The starting design was a 76-residue minibinder directed against a YqcC family protein from Alkalimarinus. All structures and binding outcomes described here were computed, not measured.

Target sequence: MHSDVADLLLEIELELRRLALWSEEPVSQAQLMSKEPFCIDTMSFPEWTQFVFIPRLKMIIEHKAELPKTSGIAPMAEEYFKGTNINGEAFILSFKKFDQLISRS

Starting binder sequence: MISRKKMYKLYKKVPKSKRKDFRVMFVFWRNNFAPGGPSEYDVDTDWGEEDFEKMSDDDFKHVVRLFAYYLKEYVQ

In silico complex, binder last:
């Protein structure tokens, strides 16, 4: 389970890089301190994925902590690409796999 | 801020499958990334008016914000 999640986190990072959505600059502490769901007031969904989601899941894996019991992130990934010219299908699929893997357990 | 009764009425206008997507999306964020520890909201059963009435003020604010972002076509 944890190794499968780690593989999906790498897949998600690689897709962000392929789409040129992986930021080479950090976000500010103020952005990270957002109280809003998915940091929707301070970050795009790719930035949230890079700076919040991936680090949190890596920490869970490293400490062998309990993974989430249910997940529904793929619709957020889908929503981001509406109104863009970017083909996010592979990135969205990686989140669908994550949602299915997490919700199966 | 919008009342809980009015938020419930807007929520019920959303198609059933998108309501489920919204519940799972909110609960995932709430349980894993929000401060304050996990909640016990049911994602498999549709939320009724009573569920919106019972939410803490913080949870309700976050539901409103996420709804306005994700389901903005259903906001007047």
């Amino acid at each position: 389970m944890h190794s499968d999640v780690a593989d999906l986190l790498l897949e998600i990072e690689l897709e962000l890089r392929r789409l040129a959505l992986w930021s080479e600059e950090p976000v500010s502490q103020a952005q990270l301190m957002s109280k809003e769901p998915f940091c929707i007031d301070t970050m795009s969904f790719p930035e949230w994925t890079q700076f919040v989601f991936i680090p949190r899941l890596k920490m869970i894996i490293e400490h062998k902590a309990e993974l989430p019991k249910t997940s529904g992130i793929a619709p957020m990934a889908e929503e981001y690409f509406k109104g863009t010219n970017i083909n996010g299908e592979a990135f969205i699929l990686s989140f669908k796999k994550f949602d299915q893997l997490i919700s199966r357990s | 801020m919008i009342s809980r009764k009015k938020m419930y009425k807007l929520y019920k206008k959303v198609p059933k499958s998108k309501r489920k997507d919204f519940r799972v999306m909110f609960v995932f964020w709430r349980n894993n990334f929000a401060p304050g520890g996990p909640s016990e909201y049911d994602v498999d059963t549709d939320w009724g008016e009573e569920d919106f009435e019972k939410m803490s003020d913080d949870d309700f604010k976050h539901v409103v914000r996420l709804f306005a972002y994700y389901l903005k076509e259903y906001v007047q």

The binder engaged the target through its second and fourth helices. On helix 2, M25, F28, W29 and F33 lay across a largely hydrophobic target surface that included F38, W48, F53, I73 and M76, while N32 formed a backbone hydrogen bond to target R56. On helix 4, H62, R65, L66 and Y69 lined the target loop from K35 to I40, and Y70 reached target P75 and E79. Each candidate was built from, and compared with, the best design so far, termed the incumbent. Substitutions always refer to the binder.

## Candidate 1: D21K/P38G/Y69F

Binder D21 rested on target P75, Y69 lay against target I40 and M76, and the binder's loop residue P38 had no lasting contact. The combination was predicted to be deleterious. F69 kept both partners, but K21 left the target and binder Y70 lost target E79. No single substitution could be blamed.

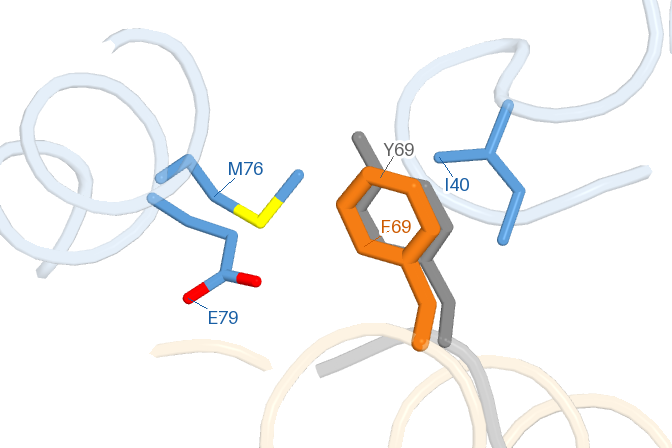
Y69F beside target I40, M76 and E79, with the old side chain in gray, the new one in orange and target residues in blue. These views use one predicted model apiece and draw its polar contacts as dashes; a bond that most other predictions lack is treated as absent in the text.

## Candidate 2: F33A/R65K/Y69I

Binder F33 sat among target W48, V52, F53 and R56, R65 formed a salt bridge with target E36, and Y69 covered target I40 and M76. This candidate underperformed severely in silico and could not be placed reliably. Shortening three interface side chains at once may have removed too much contact.

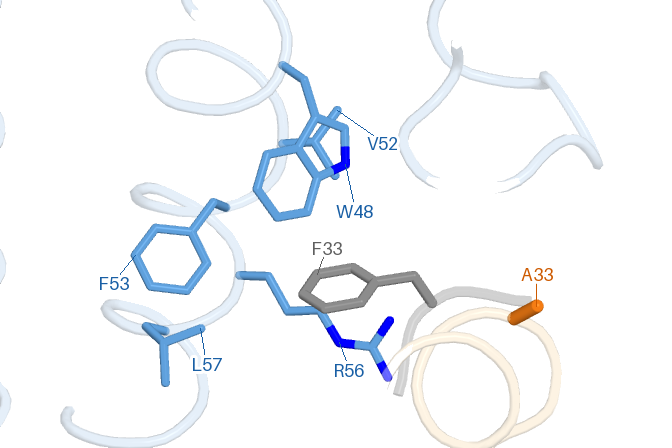
F33A with target W48, V52, F53 and R56.

## Candidate 3: T45D/W47F/Y70F

Of these binder residues, only Y70 engaged the target, at P75 and E79; T45 and W47 lay in a loop. The changes were expected to hurt. F70 retained only target P75, so the missing hydroxyl may have mattered, although the loop changes could also have disturbed the fold.

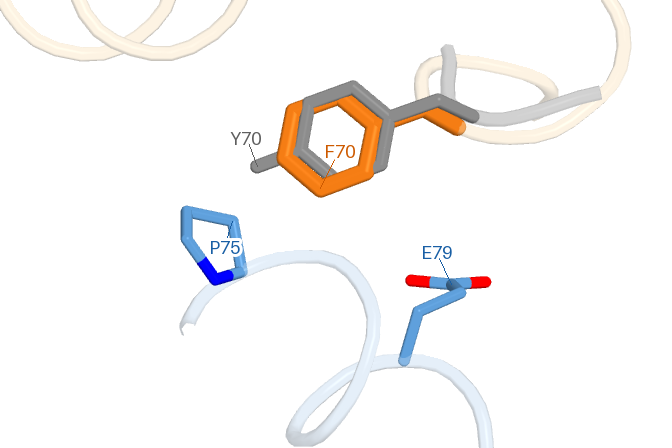
Y70F with target P75 and E79.

## Candidate 4: F28Y/F33I/Y70L

Binder F28 nestled against target F38, P68, S71, I73 and F98, F33 occupied the site around target W48, and Y70 met target P75 and E79. Replacing all three was predicted to be highly damaging. No dependable binding mode emerged, perhaps because these sites were sensitive to side-chain shape.

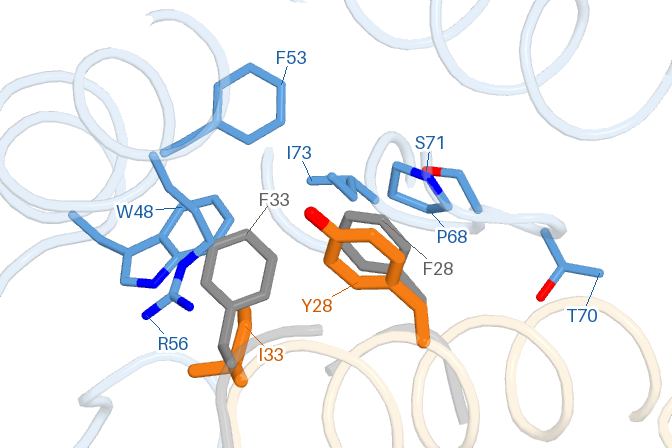
F28Y and F33I with target W48, F53, R56, P68 and I73.

## Candidate 5: V24K

Binder V24, on helix 2, leaned on target S71 and G72. Lysine was predicted to be beneficial, and this candidate became the incumbent. K24 only grazed those residues, so the contacts did not explain the gain. Its higher helix propensity and polar tip may have suited the edge of the interface.

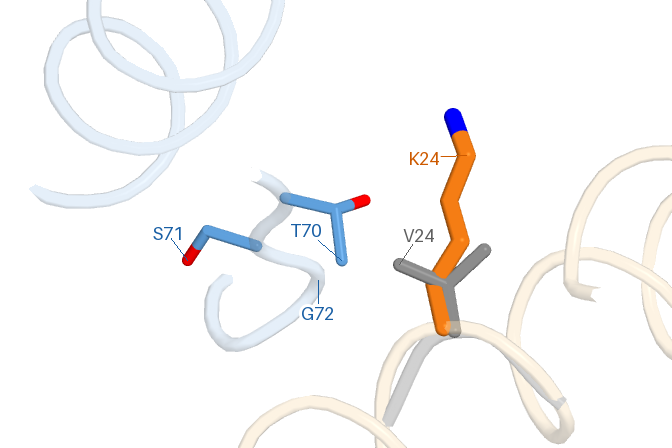
V24K with target T70, S71 and G72.

## Candidate 6: F28M/F33Y/R65E

In the incumbent, binder F28 and F33 both touched target F53 within their hydrophobic sites, and R65 contacted target I40 while pairing with target E36. The substitutions were expected to hurt greatly, and the complex was not modelled with confidence. Glutamate could have repelled target E36, but either aromatic replacement might also have been responsible.

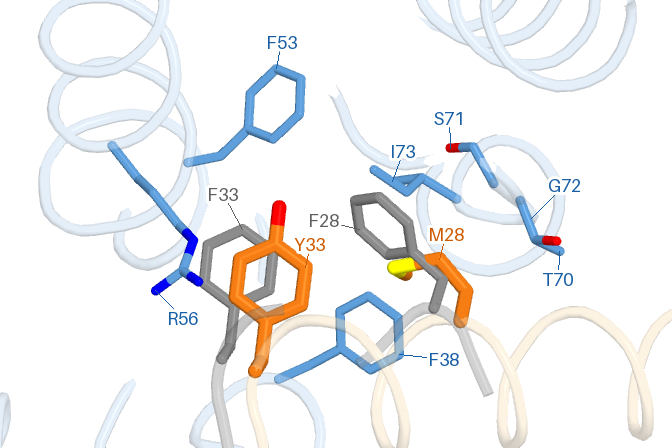
F28M and F33Y with target F38, F53, R56 and I73.

## Candidate 7: L10N/V43T/H62R

Binder L10, on helix 1, made no persistent contact, loop residue V43 brushed target T70, and H62 lay on target P37 while hydrogen bonding to the backbone of target K35. The candidate outperformed the incumbent in silico and replaced it, so all three substitutions joined V24K. The new residues reproduced the old contacts, and binder F28 lost target F38, leaving the gain unexplained and unassigned to any one change.

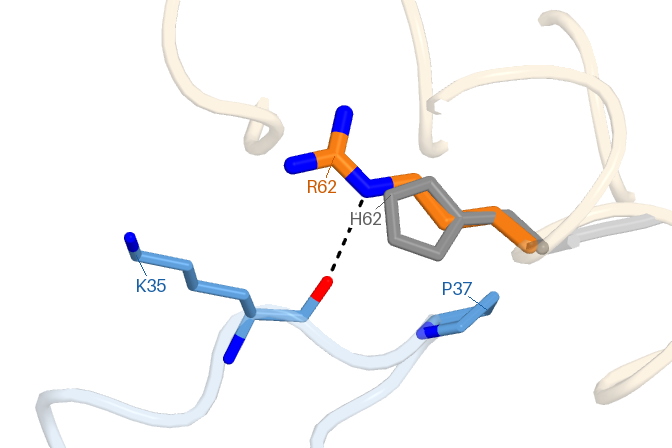
H62R with target K35 and P37.

## Candidate 8: K24I/R62H/Y70F

Binder K24 skimmed target S71 and G72, R62 held target K35 and P37, and Y70 met target P75 and E79. Together the substitutions were predicted to be harmful. I24 settled against target S71, and H62 and F70 kept their partners, but binder F28 lost target F53. Undoing the earlier changes at positions 24 and 62 may have contributed.

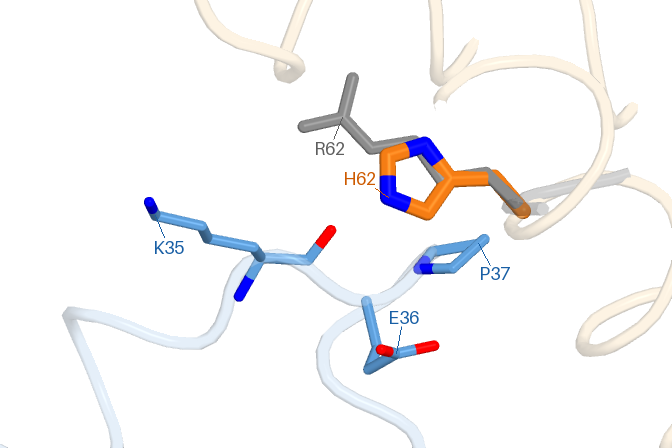
R62H with target K35, E36 and P37.

## Candidate 9: L66V

Binder L66, on helix 4, pressed against target P37 and F38. Valine was predicted to be strongly deleterious. It kept only target P37, and a new salt bridge from binder K72 to target E79 did not compensate. The shorter, β-branched side chain probably could not reach target F38.

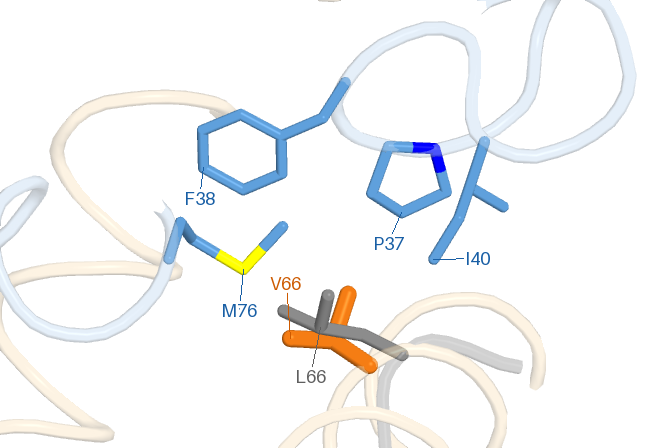
L66V with target P37, F38, I40 and M76.

## Candidate 10: F33H

Binder F33 filled the site formed by target W48, V52, F53 and R56. With histidine there, the design underperformed by a wide margin in silico. H33 lost target F53, and binder R65 lost target I40. A polar ring was probably a poor match for these mostly nonpolar surroundings.

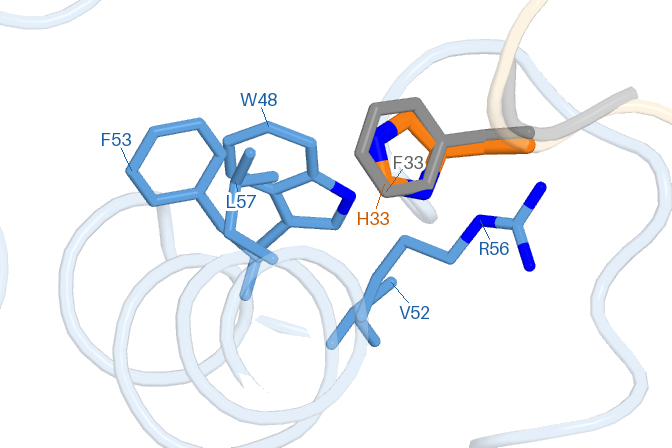
F33H with target W48, V52, F53 and R56.

## Candidate 11: W29N

Binder W29, on helix 2, spanned target E36, P37 and F38. Asparagine was expected to hurt. It kept target P37 and F38 but not E36, suggesting that the broad indole ring was useful for covering this loop.

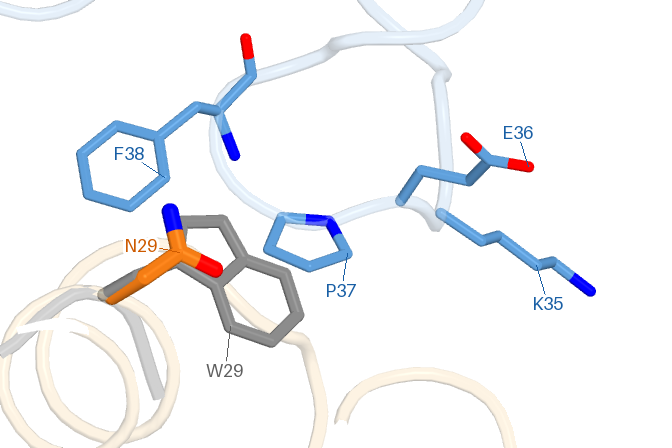
W29N with target E36, P37 and F38.

## Candidate 12: F28L/F33Q/R62F

Binder F28 contacted target F53, P68, S71, I73 and F98, F33 adjoined target W48, and R62 bonded to the backbone of target K35. The set was predicted to be very harmful, and its placement on the target was uncertain. Losing both helix 2 phenyl rings was a plausible cause, though inseparable from R62F.

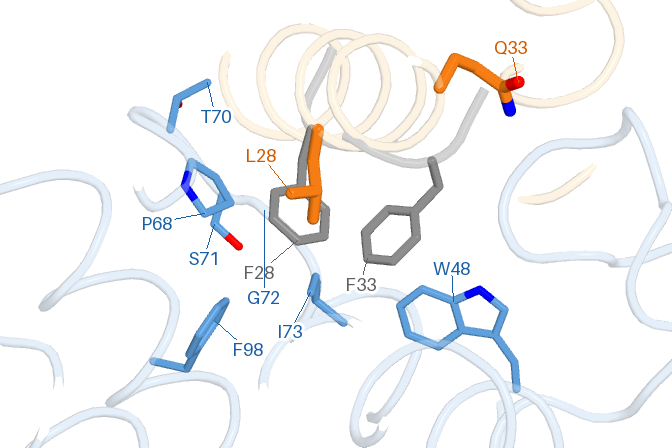
F28L and F33Q with target W48, P68, I73 and F98.

## Candidate 13: L66I

Binder L66, in contact with target P37 and F38, was exchanged for its isomer. The change was predicted to be damaging. I66 kept target P37 and gained I40 and M76 but, like valine, lost F38. Leucine's shape therefore seemed to matter beyond its hydrophobicity.

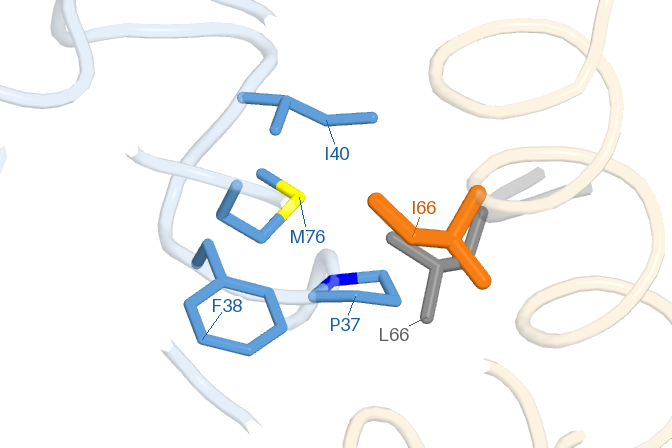
L66I with target P37, F38, I40 and M76.

## Candidate 14: K24A/V63L/L71G

Binder K24 lightly touched target S71 and G72, while V63 on helix 4 and L71 just beyond it had no stable target partners. A large deleterious effect was predicted. Binder Y69 traded target I40 for E79, F28 regained target F38, and R62 paired with target E36. These shifts did not explain the loss, which may have reflected poorer support for helix 4.

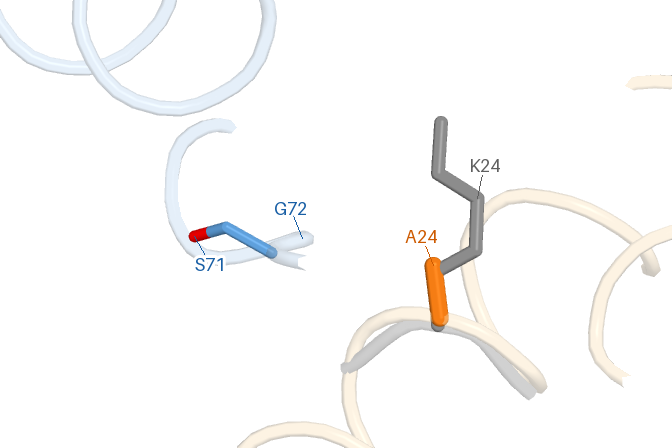
K24A with target S71 and G72.

## Candidate 15: W29M

Binder W29 covered target E36, P37 and F38. Methionine underperformed it in silico. M29 reached target W48 but gave up E36, and binder F33 lost target F53. As with asparagine, incomplete coverage of the loop was a likely reason.

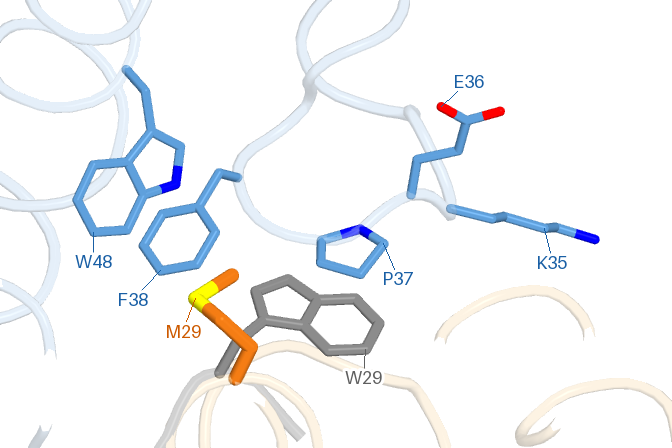
W29M with target E36, P37, F38 and W48.

## Candidate 16: K24R/M25F/R65A

Binder K24 bordered target S71 and G72, M25 lay among target F38, P75 and M76, and R65 engaged target E36 and I40. The combination was expected to hurt considerably. R24 gained a hydrogen bond to the backbone of target S71 and F25 kept methionine's partners, but A65 scarcely reached the target. The lost salt bridge was a likely contributor, though it was not tested alone.

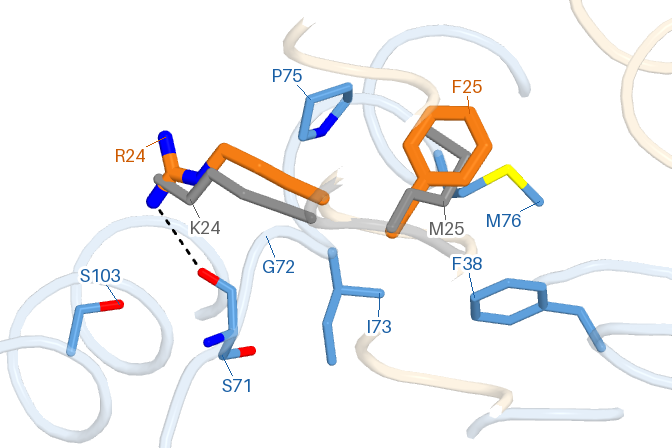
M25F and K24R with target F38, S71, P75 and M76.

## Candidate 17: F28I/N32E/L66Y

Binder F28 sat against target I73 and its neighbours, N32 touched target P68 and made a backbone hydrogen bond to target R56, and L66 met target P37 and F38. The substitutions were predicted to be severely damaging, and no trustworthy arrangement was found. A smaller residue at 28 and a bulkier one at 66 may both have spoiled the fit.

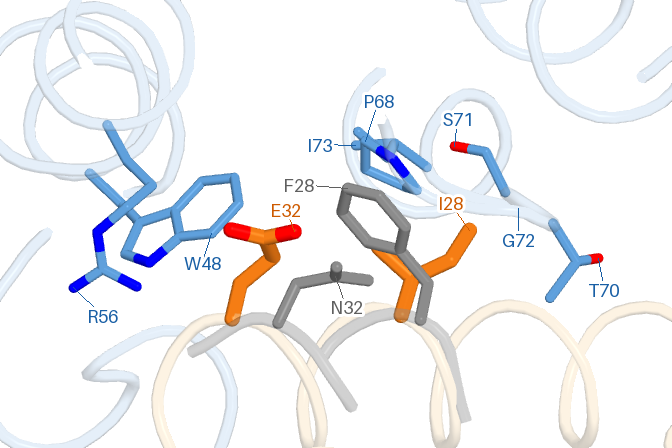
F28I and N32E, laid onto the incumbent's pose, with target R56, P68, S71 and I73.

## Candidate 18: F33T

Binder F33 contacted target W48, V52, F53 and R56. Threonine was predicted to be harmful. It retained only target V52, probably leaving the site underfilled. Its penalty was nonetheless smaller than that of histidine, so lost contact alone could not account for both results.

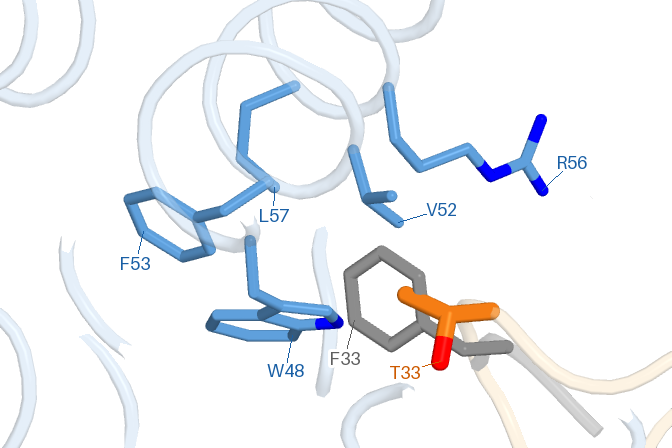
F33T with target W48, V52, F53 and R56.

## The resulting design and the target's preferences

The best design was candidate 7, carrying L10N/V24K/V43T/H62R. It far outperformed the starting design in silico, and its interface was modelled with confidence.

Final binder sequence: MISRKKMYKNYKKVPKSKRKDFRKMFVFWRNNFAPGGPSEYDTDTDWGEEDFEKMSDDDFKRVVRLFAYYLKEYVQ

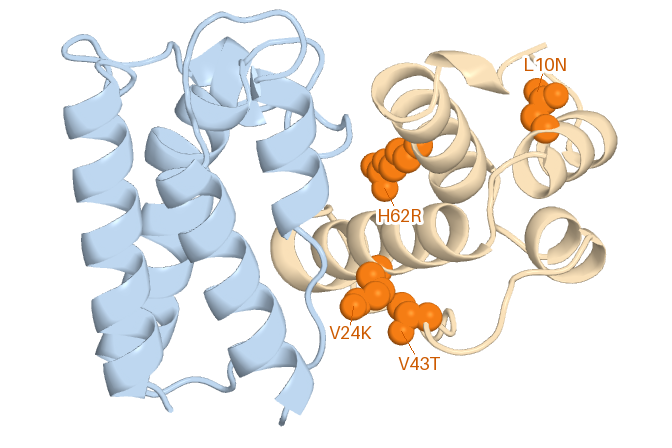
The final complex, with the target in pale blue, the binder in pale orange and side chains that differ from the start as orange spheres.

The predictions favored preserving the hydrophobic centre of the interface. Single substitutions supported phenylalanine at binder position 33 for the site around target W48 and F53, tryptophan at 29 across target E36 to F38, and leucine at 66 against target P37 and F38. Evidence for keeping binder M25, F28, N32, Y69 and Y70, and R65 opposite target E36, was weaker because these changed only in combinations.

At the periphery, the predictions favored lysine over valine at binder position 24 and, as a group, N10, T43 and R62. They disfavored smaller or more polar residues at 29 and 33, β-branched residues at 66, and replacing several interface side chains at once. New contacts elsewhere did not make up for a poorer modelled fit at these central positions.